Engineer: The target is cytochrome b-c1 complex subunit 7 from flowering plants, part of respiratory complex III. The site spans helices and adjoining loops, and the binder is a nanobody, numbered sequentially along its chain.

Target: MSSLLKSFVDPKKNWLAALHMKTLSRRLRKYGLRYDDLYDPYYDLDVKETLNRLPTEIVDARNQRLKRAMDLSMKHEYLPENLQAMQTPFRGYLKDMLALVKKERAEREALGALPLYQRTIP

Starting nanobody: QLQLVESGGGLVQAGGSMRLSCAASRNLRGYVVGWHRQAPGKQRELVAKILVGVTSYADSVKGRFTISRDNTKNTVYLQMNSLKVEDTAVYYCAALNFLTFEFYWGQGTQVTVSS

Predicted starting complex, target first:
């Protein structure tokens, strides 16, 4: 469980969790990012597989948001305030597919199968 | 915290190639990682950035430099091809976490391109 998730399940920190989510929302809006955009396929093969299975329209939009955020960062700028207000930083797109990918991997490992990316044939 | 160590710099002839490495002390999840350079008497300038597999480059290096990551080694690379004398600089790795705004520099590696 990530340290961020542990913070959200701690009863002593419910008001801190709400403040943290507000702060996170504000930071993501400044760059036009969604939280799901920051799941990294370089560090998580389940995320890599998830992105490979998602519709190309969703993946293209993710990549466009990432490129825009990098361009803003290079200029030391943020989105205009009216565009920041239009962002939906917590509207996700990974959850259902990522859960499916993780379930399939766990099932293969329980059966002793090699990871999918190492298989040479369908 | 996060430590960044650059390596791979040195002397190279114009037209040559060189690969710089930036080794991180821990996972770079959530970080944008960039290469900057500072030539003598000049301000530090951004060269390349990578975030979650999406890359961006300064116009002066487009087509010649490639930034990439090794997903098993917490390492970011800068492949520099068709090097020019004006590429001579100290090259710095930098990382910024977009969620916490924590920011870190490496100590730099010298690249010298001779004609």
């Amino acid at each position: 469980m990530s340290s961020l998730l542990k913070s959200f399940v701690d009863p002593k920190k419910n008001w801190l969790a709400a403040l943290h989510m507000k702060t996170l929302s504000r930071r993501l809006r400044k760059y036009g990012l969604r939280y799901d955009d920051l799941y990294d396929p370089y560090y998580d093969l389940d995320v890599k597989e998830t992105l490979n299975r998602l519709p190309t329209e969703i993946v293209d939009a993710r990549n466009q948001r990432l490129k825009r955020a990098m361009d803003l960062s290079m200029k030391h700028e943020y989105l205009p305030e009216n565009l920041q207000a239009m962002q939906t930083p917590f509207r996700g797109y990974l959850k259902d597919m990522l859960a499916l990918v993780k379930k399939e991997r766990a099932e293969r490992e329980a059966l002793g199968a090699l990871p999918l990316y190492q298989r040479t044939i369908p | 915290q996060l430590q960044l160590v650059e390596s791979g710099g040195g002397l190279v002839q114009a037209g040559g190639s060189m690969r710089l490495s930036c080794a991180a002390s821990r996972n770079l999840r959530g970080y944008v990682v960039g290469w900057h350079r500072q030539a003598p008497g000049k301000q530090r300038e951004l060269v390349a950035k990578i975030l979650v597999g999406v890359t961006s480059y300064a116009d002066s290096v487009k087509g010649r430099f490639t930034i990439s990551r090794d997903n098993t080694k917490n390492t970011v690379y800068l492949q520099m091809n068709s090097l020019k004398v004006e590429d001579t600089a100290v090259y710095y790795c930098a990382a910024l976490n977009f969620l916490t705004f924590e920011f870190y520099w490496g100590q730099g590696t010298q690249v010298t391109v001779s004609s």

Analyst: All structures and outcomes here are computed predictions, with no experimental confirmation.

Engineer: The opening round changes leucine 28 to proline and leucine 51 to isoleucine. Binder Leu28 touches target Tyr43 and hydrogen-bonds to it through its backbone, while Leu51 rests on target Leu66 and Met70.

Analyst: Predicted affinity is lower, and the variant cannot be placed reliably. Proline may disturb the CDR1 backbone, but either replacement could be responsible. The start remains the current lead.

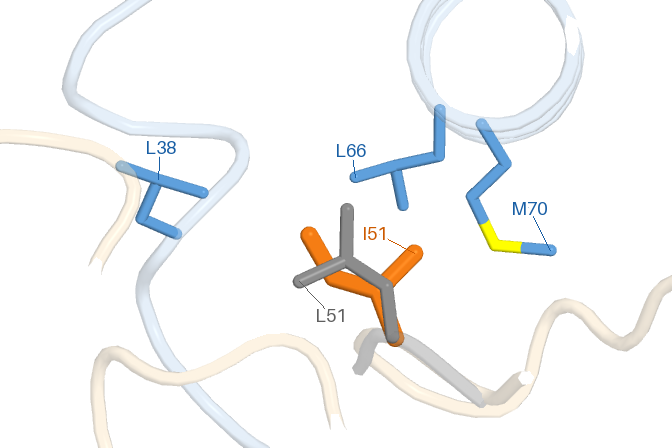
Leucine 51 to isoleucine, overlaid on the earlier pose near target Leu66 and Met70, with the old side chain gray, the new orange and target residues blue. Here and below, any dashes link polar atoms that lie close in one sampled model; the text follows the consensus of the predictions, so the two can differ.

Engineer: What about glycine 53 to serine in CDR2? The glycine grazes target Tyr42.

Analyst: Predicted affinity is essentially unchanged. Serine brushes target Asn63, and backbone hydrogen bonds appear between the framework and target Tyr42, apparently adding little.

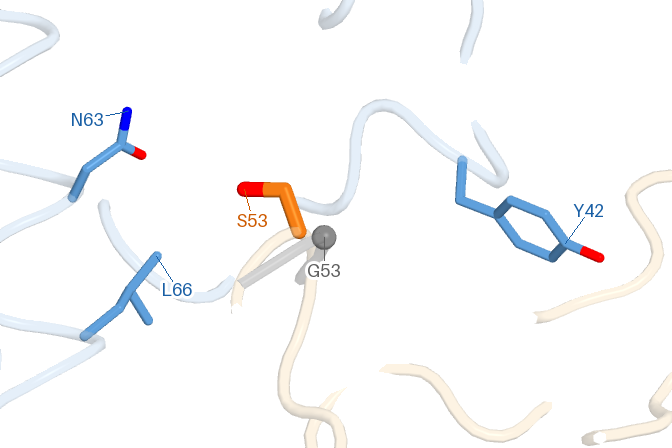
Glycine 53 to serine, with target Tyr42, Asn63 and Leu66.

Engineer: And leucine 96 to phenylalanine? That CDR3 leucine has no lasting target contact.

Analyst: This design is predicted to bind far more tightly and becomes the current lead. Phe96 lies against target Tyr31, and binder Asn74 gains a hydrogen bond to target Tyr43. The larger ring probably spans a gap that leucine leaves open.

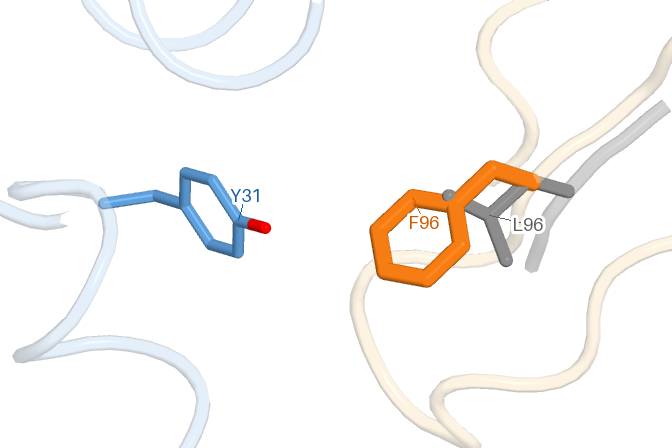
Leucine 96 to phenylalanine, with target Tyr31.

Engineer: Next come isoleucine 50 to methionine, glycine 53 to leucine, threonine 55 to tryptophan and leucine 99 to tyrosine. Ile50 and Thr55 graze target Met70, and Gly53 target Tyr42. Leu99 contacts target Leu24, Leu28, Tyr35 and Leu38, with a backbone hydrogen bond to Arg27.

Analyst: Predicted affinity is far lower. Of those partners, Tyr99 keeps only Leu38, also bonding to its backbone. Met50 meets target Tyr42, which Trp55 brushes, and Leu53 reaches target Leu51 and Asn52. The added bulk may shift the whole nanobody.

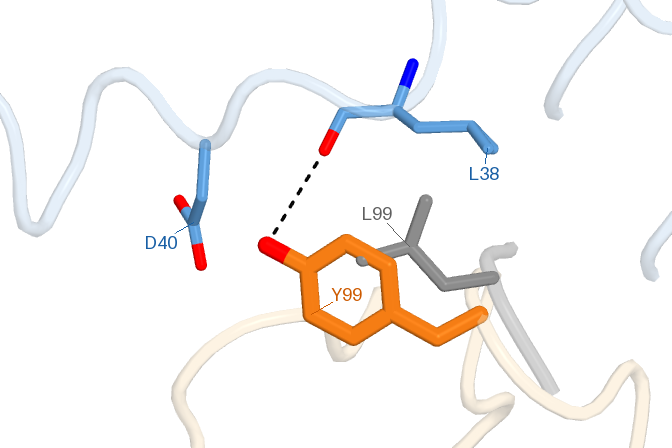
Leucine 99 to tyrosine, with the old binder overlaid on the new pose near target Leu38 and Asp40.

Engineer: Now binder tyrosine 31 to valine, leucine 51 to phenylalanine, valine 52 to asparagine and phenylalanine 103 to serine. Positions 31 and 103 lack steady contacts. Leu51 touches target Leu66 and Met70, and Val52 target Asp40, Pro41 and Leu66.

Analyst: Predicted affinity is higher, so all four carry forward. Asn52 hydrogen-bonds to the target backbone at Asp37, Leu38 and Tyr39, touches Asp40, and bonds to Arg62 through its own backbone. Phe51 keeps leucine's partners, Val31 has none, and Ser103 skims target His76. Satisfying exposed backbone with an amide plausibly helps, though no replacement is isolated.

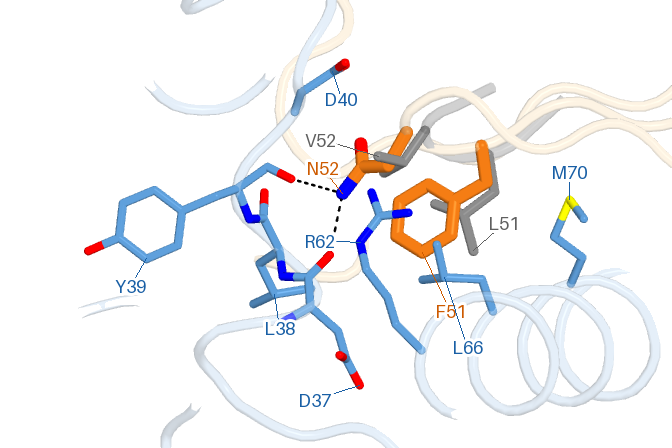
Valine 52 to asparagine and leucine 51 to phenylalanine, with target Asp37 through Asp40, Arg62, Leu66 and Met70.

Engineer: How does glutamate 102 to aspartate fare? The glutamate has no consistent target partner.

Analyst: The prediction hardly moves. Binder His36 now meets target Met74, but aspartate also lacks a partner, which probably explains the indifference.

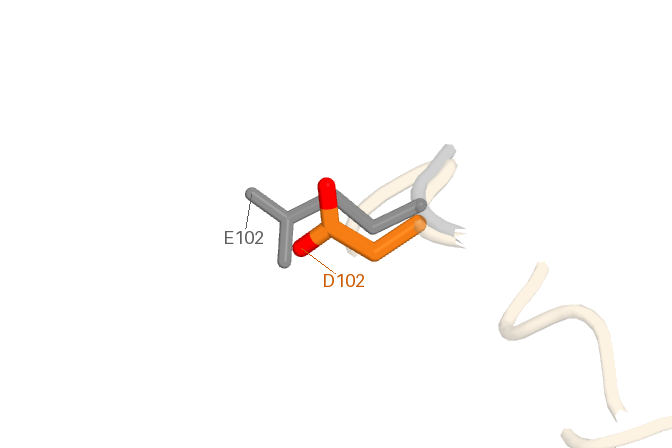
Glutamate 102 to aspartate, with no target residue close enough to draw.

Engineer: Take valine 32 to alanine with serine 103 to glutamate. Val32 sits against target Met70 and Met74, while Ser103 skims target His76.

Analyst: Predicted affinity stays level, and neither is kept. Glu103 hydrogen-bonds to His76, while Ala32 only just reaches the methionines. The effects could be small or could cancel.

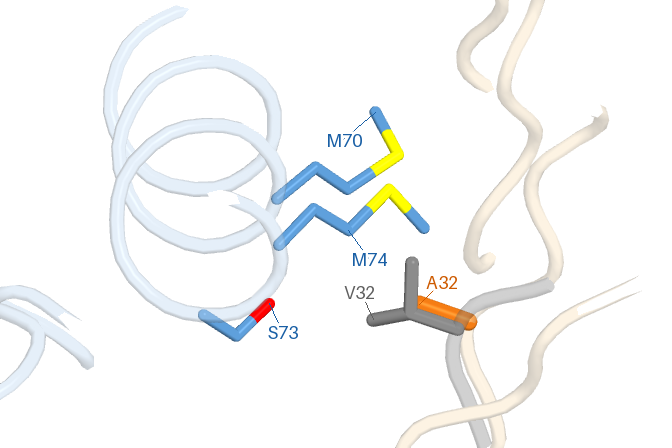
Valine 32 to alanine, with target Met70, Ser73 and Met74.

Engineer: Suppose valine 32 to alanine comes instead with serine 56 to aspartate. That serine lightly touches target Met70.

Analyst: The pair is predicted to bind more tightly, and both enter the current lead. Ala32 again withdraws from the methionines, Asp56 lies against target Lys67, and binder His36 meets target Met74. Comparison with the previous round suggests a benefit from negative charge near the lysine, although Asp56 is never tested alone.

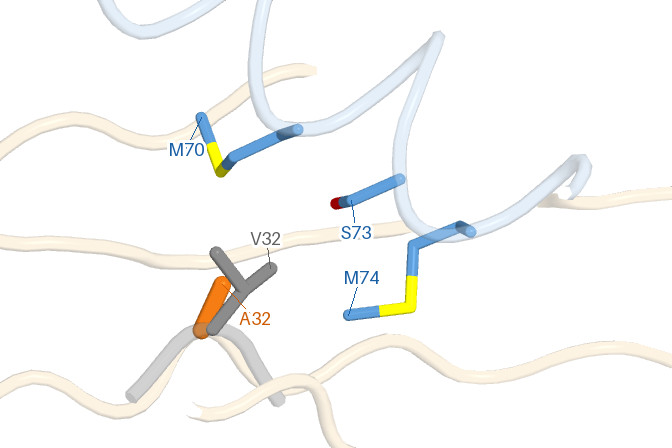
Valine 32 to alanine, beside target Met70, Ser73 and Met74.

Engineer: What of valine 33 to isoleucine and threonine 55 to aspartate? The old residues graze target Met74 and Lys67, respectively.

Analyst: Modelled binding is about the same. Both contacts stay marginal, so this aspartate may be too peripheral to benefit from the lysine.

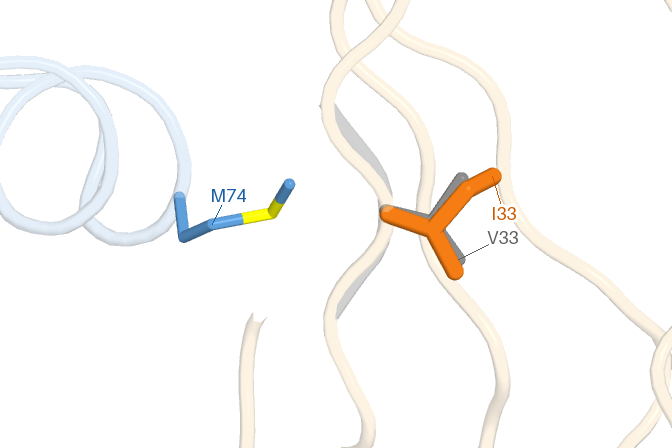
Valine 33 to isoleucine, with target Met74.

Engineer: Then phenylalanine 98 to methionine and serine 103 to glutamine. Phe98 nestles among target Tyr31, Leu33, Ala69 and Ser73, and Ser103 skims target His76.

Analyst: The variant is predicted to bind far more weakly. Met98 trades target Leu33 for Met70, Gln103 hydrogen-bonds to His76, and binder Asn52 loses its bond to target Tyr39. A flexible chain probably fills this hollow less well than a ring.

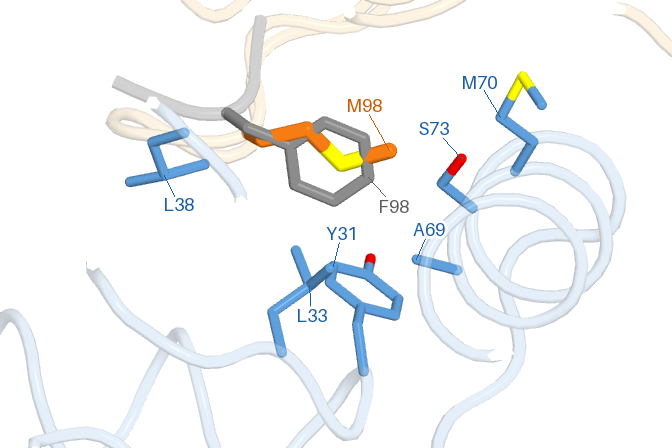
Phenylalanine 98 to methionine, with target Tyr31, Leu33, Ala69, Met70 and Ser73.

Engineer: And valine 54 to methionine with alanine 94 to valine? Val54 lies on target Asn63, Leu66, Lys67 and Met70, while Ala94 brushes target Met74.

Analyst: Here predicted affinity is lower. Met54 keeps the same neighbours, and Val94 gains contact with Met74 as binder His36 loses it. Crowding is possible, but the contacts don't settle the cause.

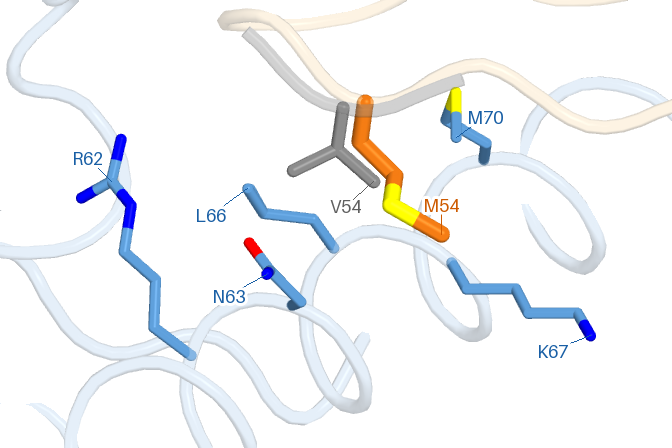
Valine 54 to methionine, with target Asn63, Leu66, Lys67 and Met70.

Engineer: What does phenylalanine 98 to leucine do alone, at that spot among target Tyr31, Leu33, Ala69 and Ser73?

Analyst: It gives far lower predicted affinity. Leucine retains only Tyr31, and binder Asn52 again loses its bond to target Tyr39. Hydrophobicity seems insufficient without the ring's breadth and rigidity.

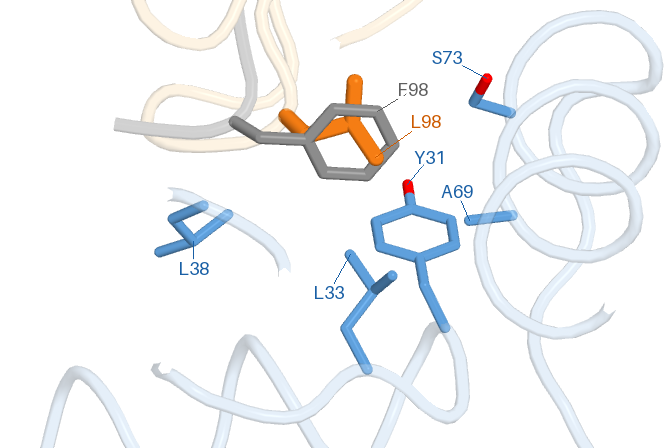
Phenylalanine 98 to leucine, with target Tyr31, Leu33, Ala69 and Ser73.

Engineer: How about serine 103 to phenylalanine, restoring the original residue where serine skims target His76?

Analyst: There is no appreciable change in predicted affinity, so serine stays. The ring rests on target Met74 and His76, but contacts at this edge appear to matter little.

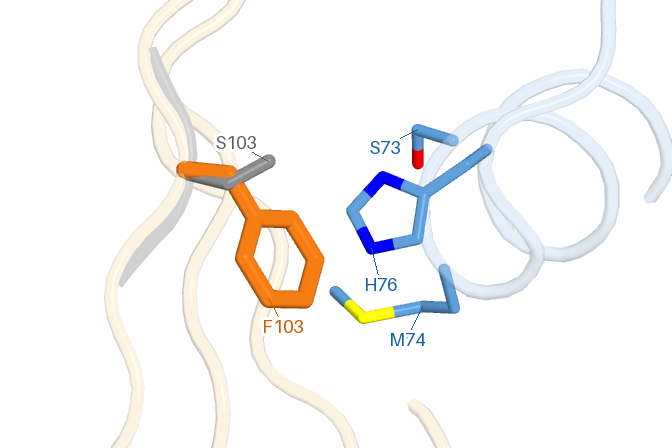
Serine 103 to phenylalanine, with target Ser73, Met74 and His76.

Engineer: And phenylalanine 51 to tyrosine, where the ring covers target Leu66 and Met70?

Analyst: The two are predicted to bind about equally. Tyrosine covers the same residues, and its hydroxyl apparently finds nothing useful.

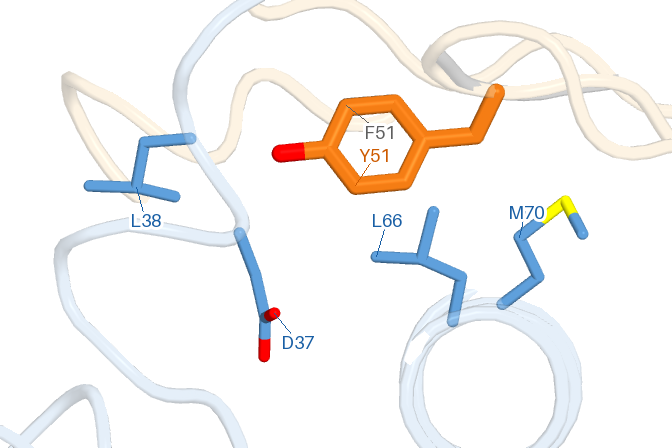
Phenylalanine 51 to tyrosine, with target Asp37, Leu38, Leu66 and Met70.

Engineer: Consider leucine 28 to alanine with phenylalanine 101 to glutamine. Binder Leu28 bonds through its backbone to target Tyr43, and Phe101 leans on target Leu24, Arg27 and Tyr31.

Analyst: That combination is predicted to bind more weakly. Gln101 keeps only Arg27, while binder Ala28 and Arg29 both lose Tyr43. Losses at either patch could account for it.

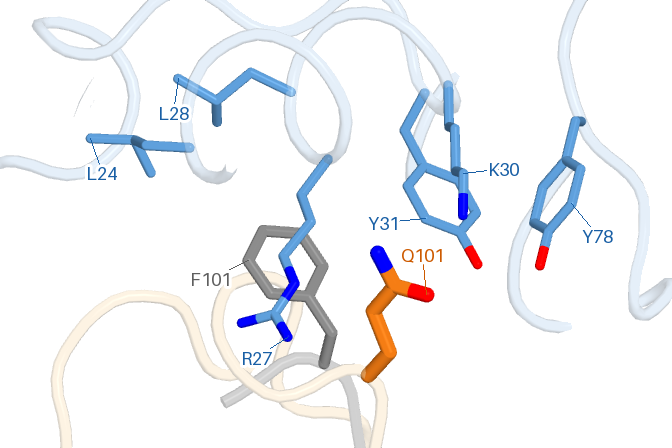
Phenylalanine 101 to glutamine, with target Leu24, Arg27 and Tyr31.

Engineer: What happens with glycine 34 to aspartate? The glycine just reaches target Met74.

Analyst: Predicted affinity is lower, even though binder Lys49 gains a salt bridge to target Asp71. Asp34 still only grazes Met74, so the contacts don't explain it. Partly burying a charge beside methionine may be costly.

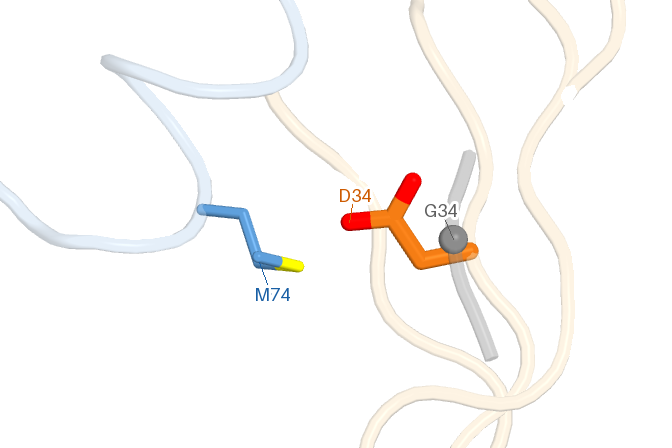
Glycine 34 to aspartate, with target Met74.

Engineer: Which design comes out best overall?

Analyst: The one carrying tyrosine 31 to valine, valine 32 to alanine, leucine 51 to phenylalanine, valine 52 to asparagine, serine 56 to aspartate, leucine 96 to phenylalanine and phenylalanine 103 to serine. It is predicted to bind far more tightly than the start, with a confidently modelled interface.

Final nanobody: QLQLVESGGGLVQAGGSMRLSCAASRNLRGVAVGWHRQAPGKQRELVAKIFNGVTDYADSVKGRFTISRDNTKNTVYLQMNSLKVEDTAVYYCAAFNFLTFESYWGQGTQVTVSS

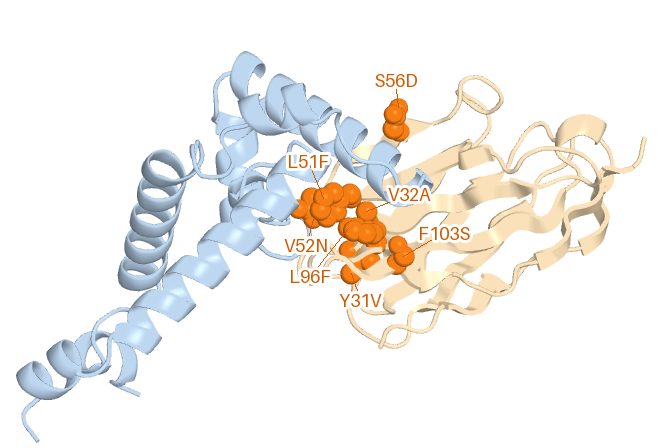
The final complex, with the target pale blue, the binder pale orange and side chains that differ from the start as orange spheres.

Engineer: So what does this target want from a binder?

Analyst: The predictions favor CDR3 aromatic rings around target Tyr31. Single replacements support Phe96 and Phe98, and a paired one suggests Phe101. In CDR2, on evidence from grouped replacements, they favor Phe51 or Tyr51 and compact Val54 over target Leu66 and Met70, the Asn52 amide against the target backbone from Asp37 to Tyr39, and acidic Asp56 beside target Lys67. The best design also keeps CDR1 against target Tyr43 and a salt bridge from binder Arg69 to target Asp40.

They disfavor losing the ring at binder position 98, aspartate at 34, several bulky additions at once across CDR2 and position 99, and the tested pairs that replace binder Leu28. Changes at binder positions 102 and 103 appear to offer little.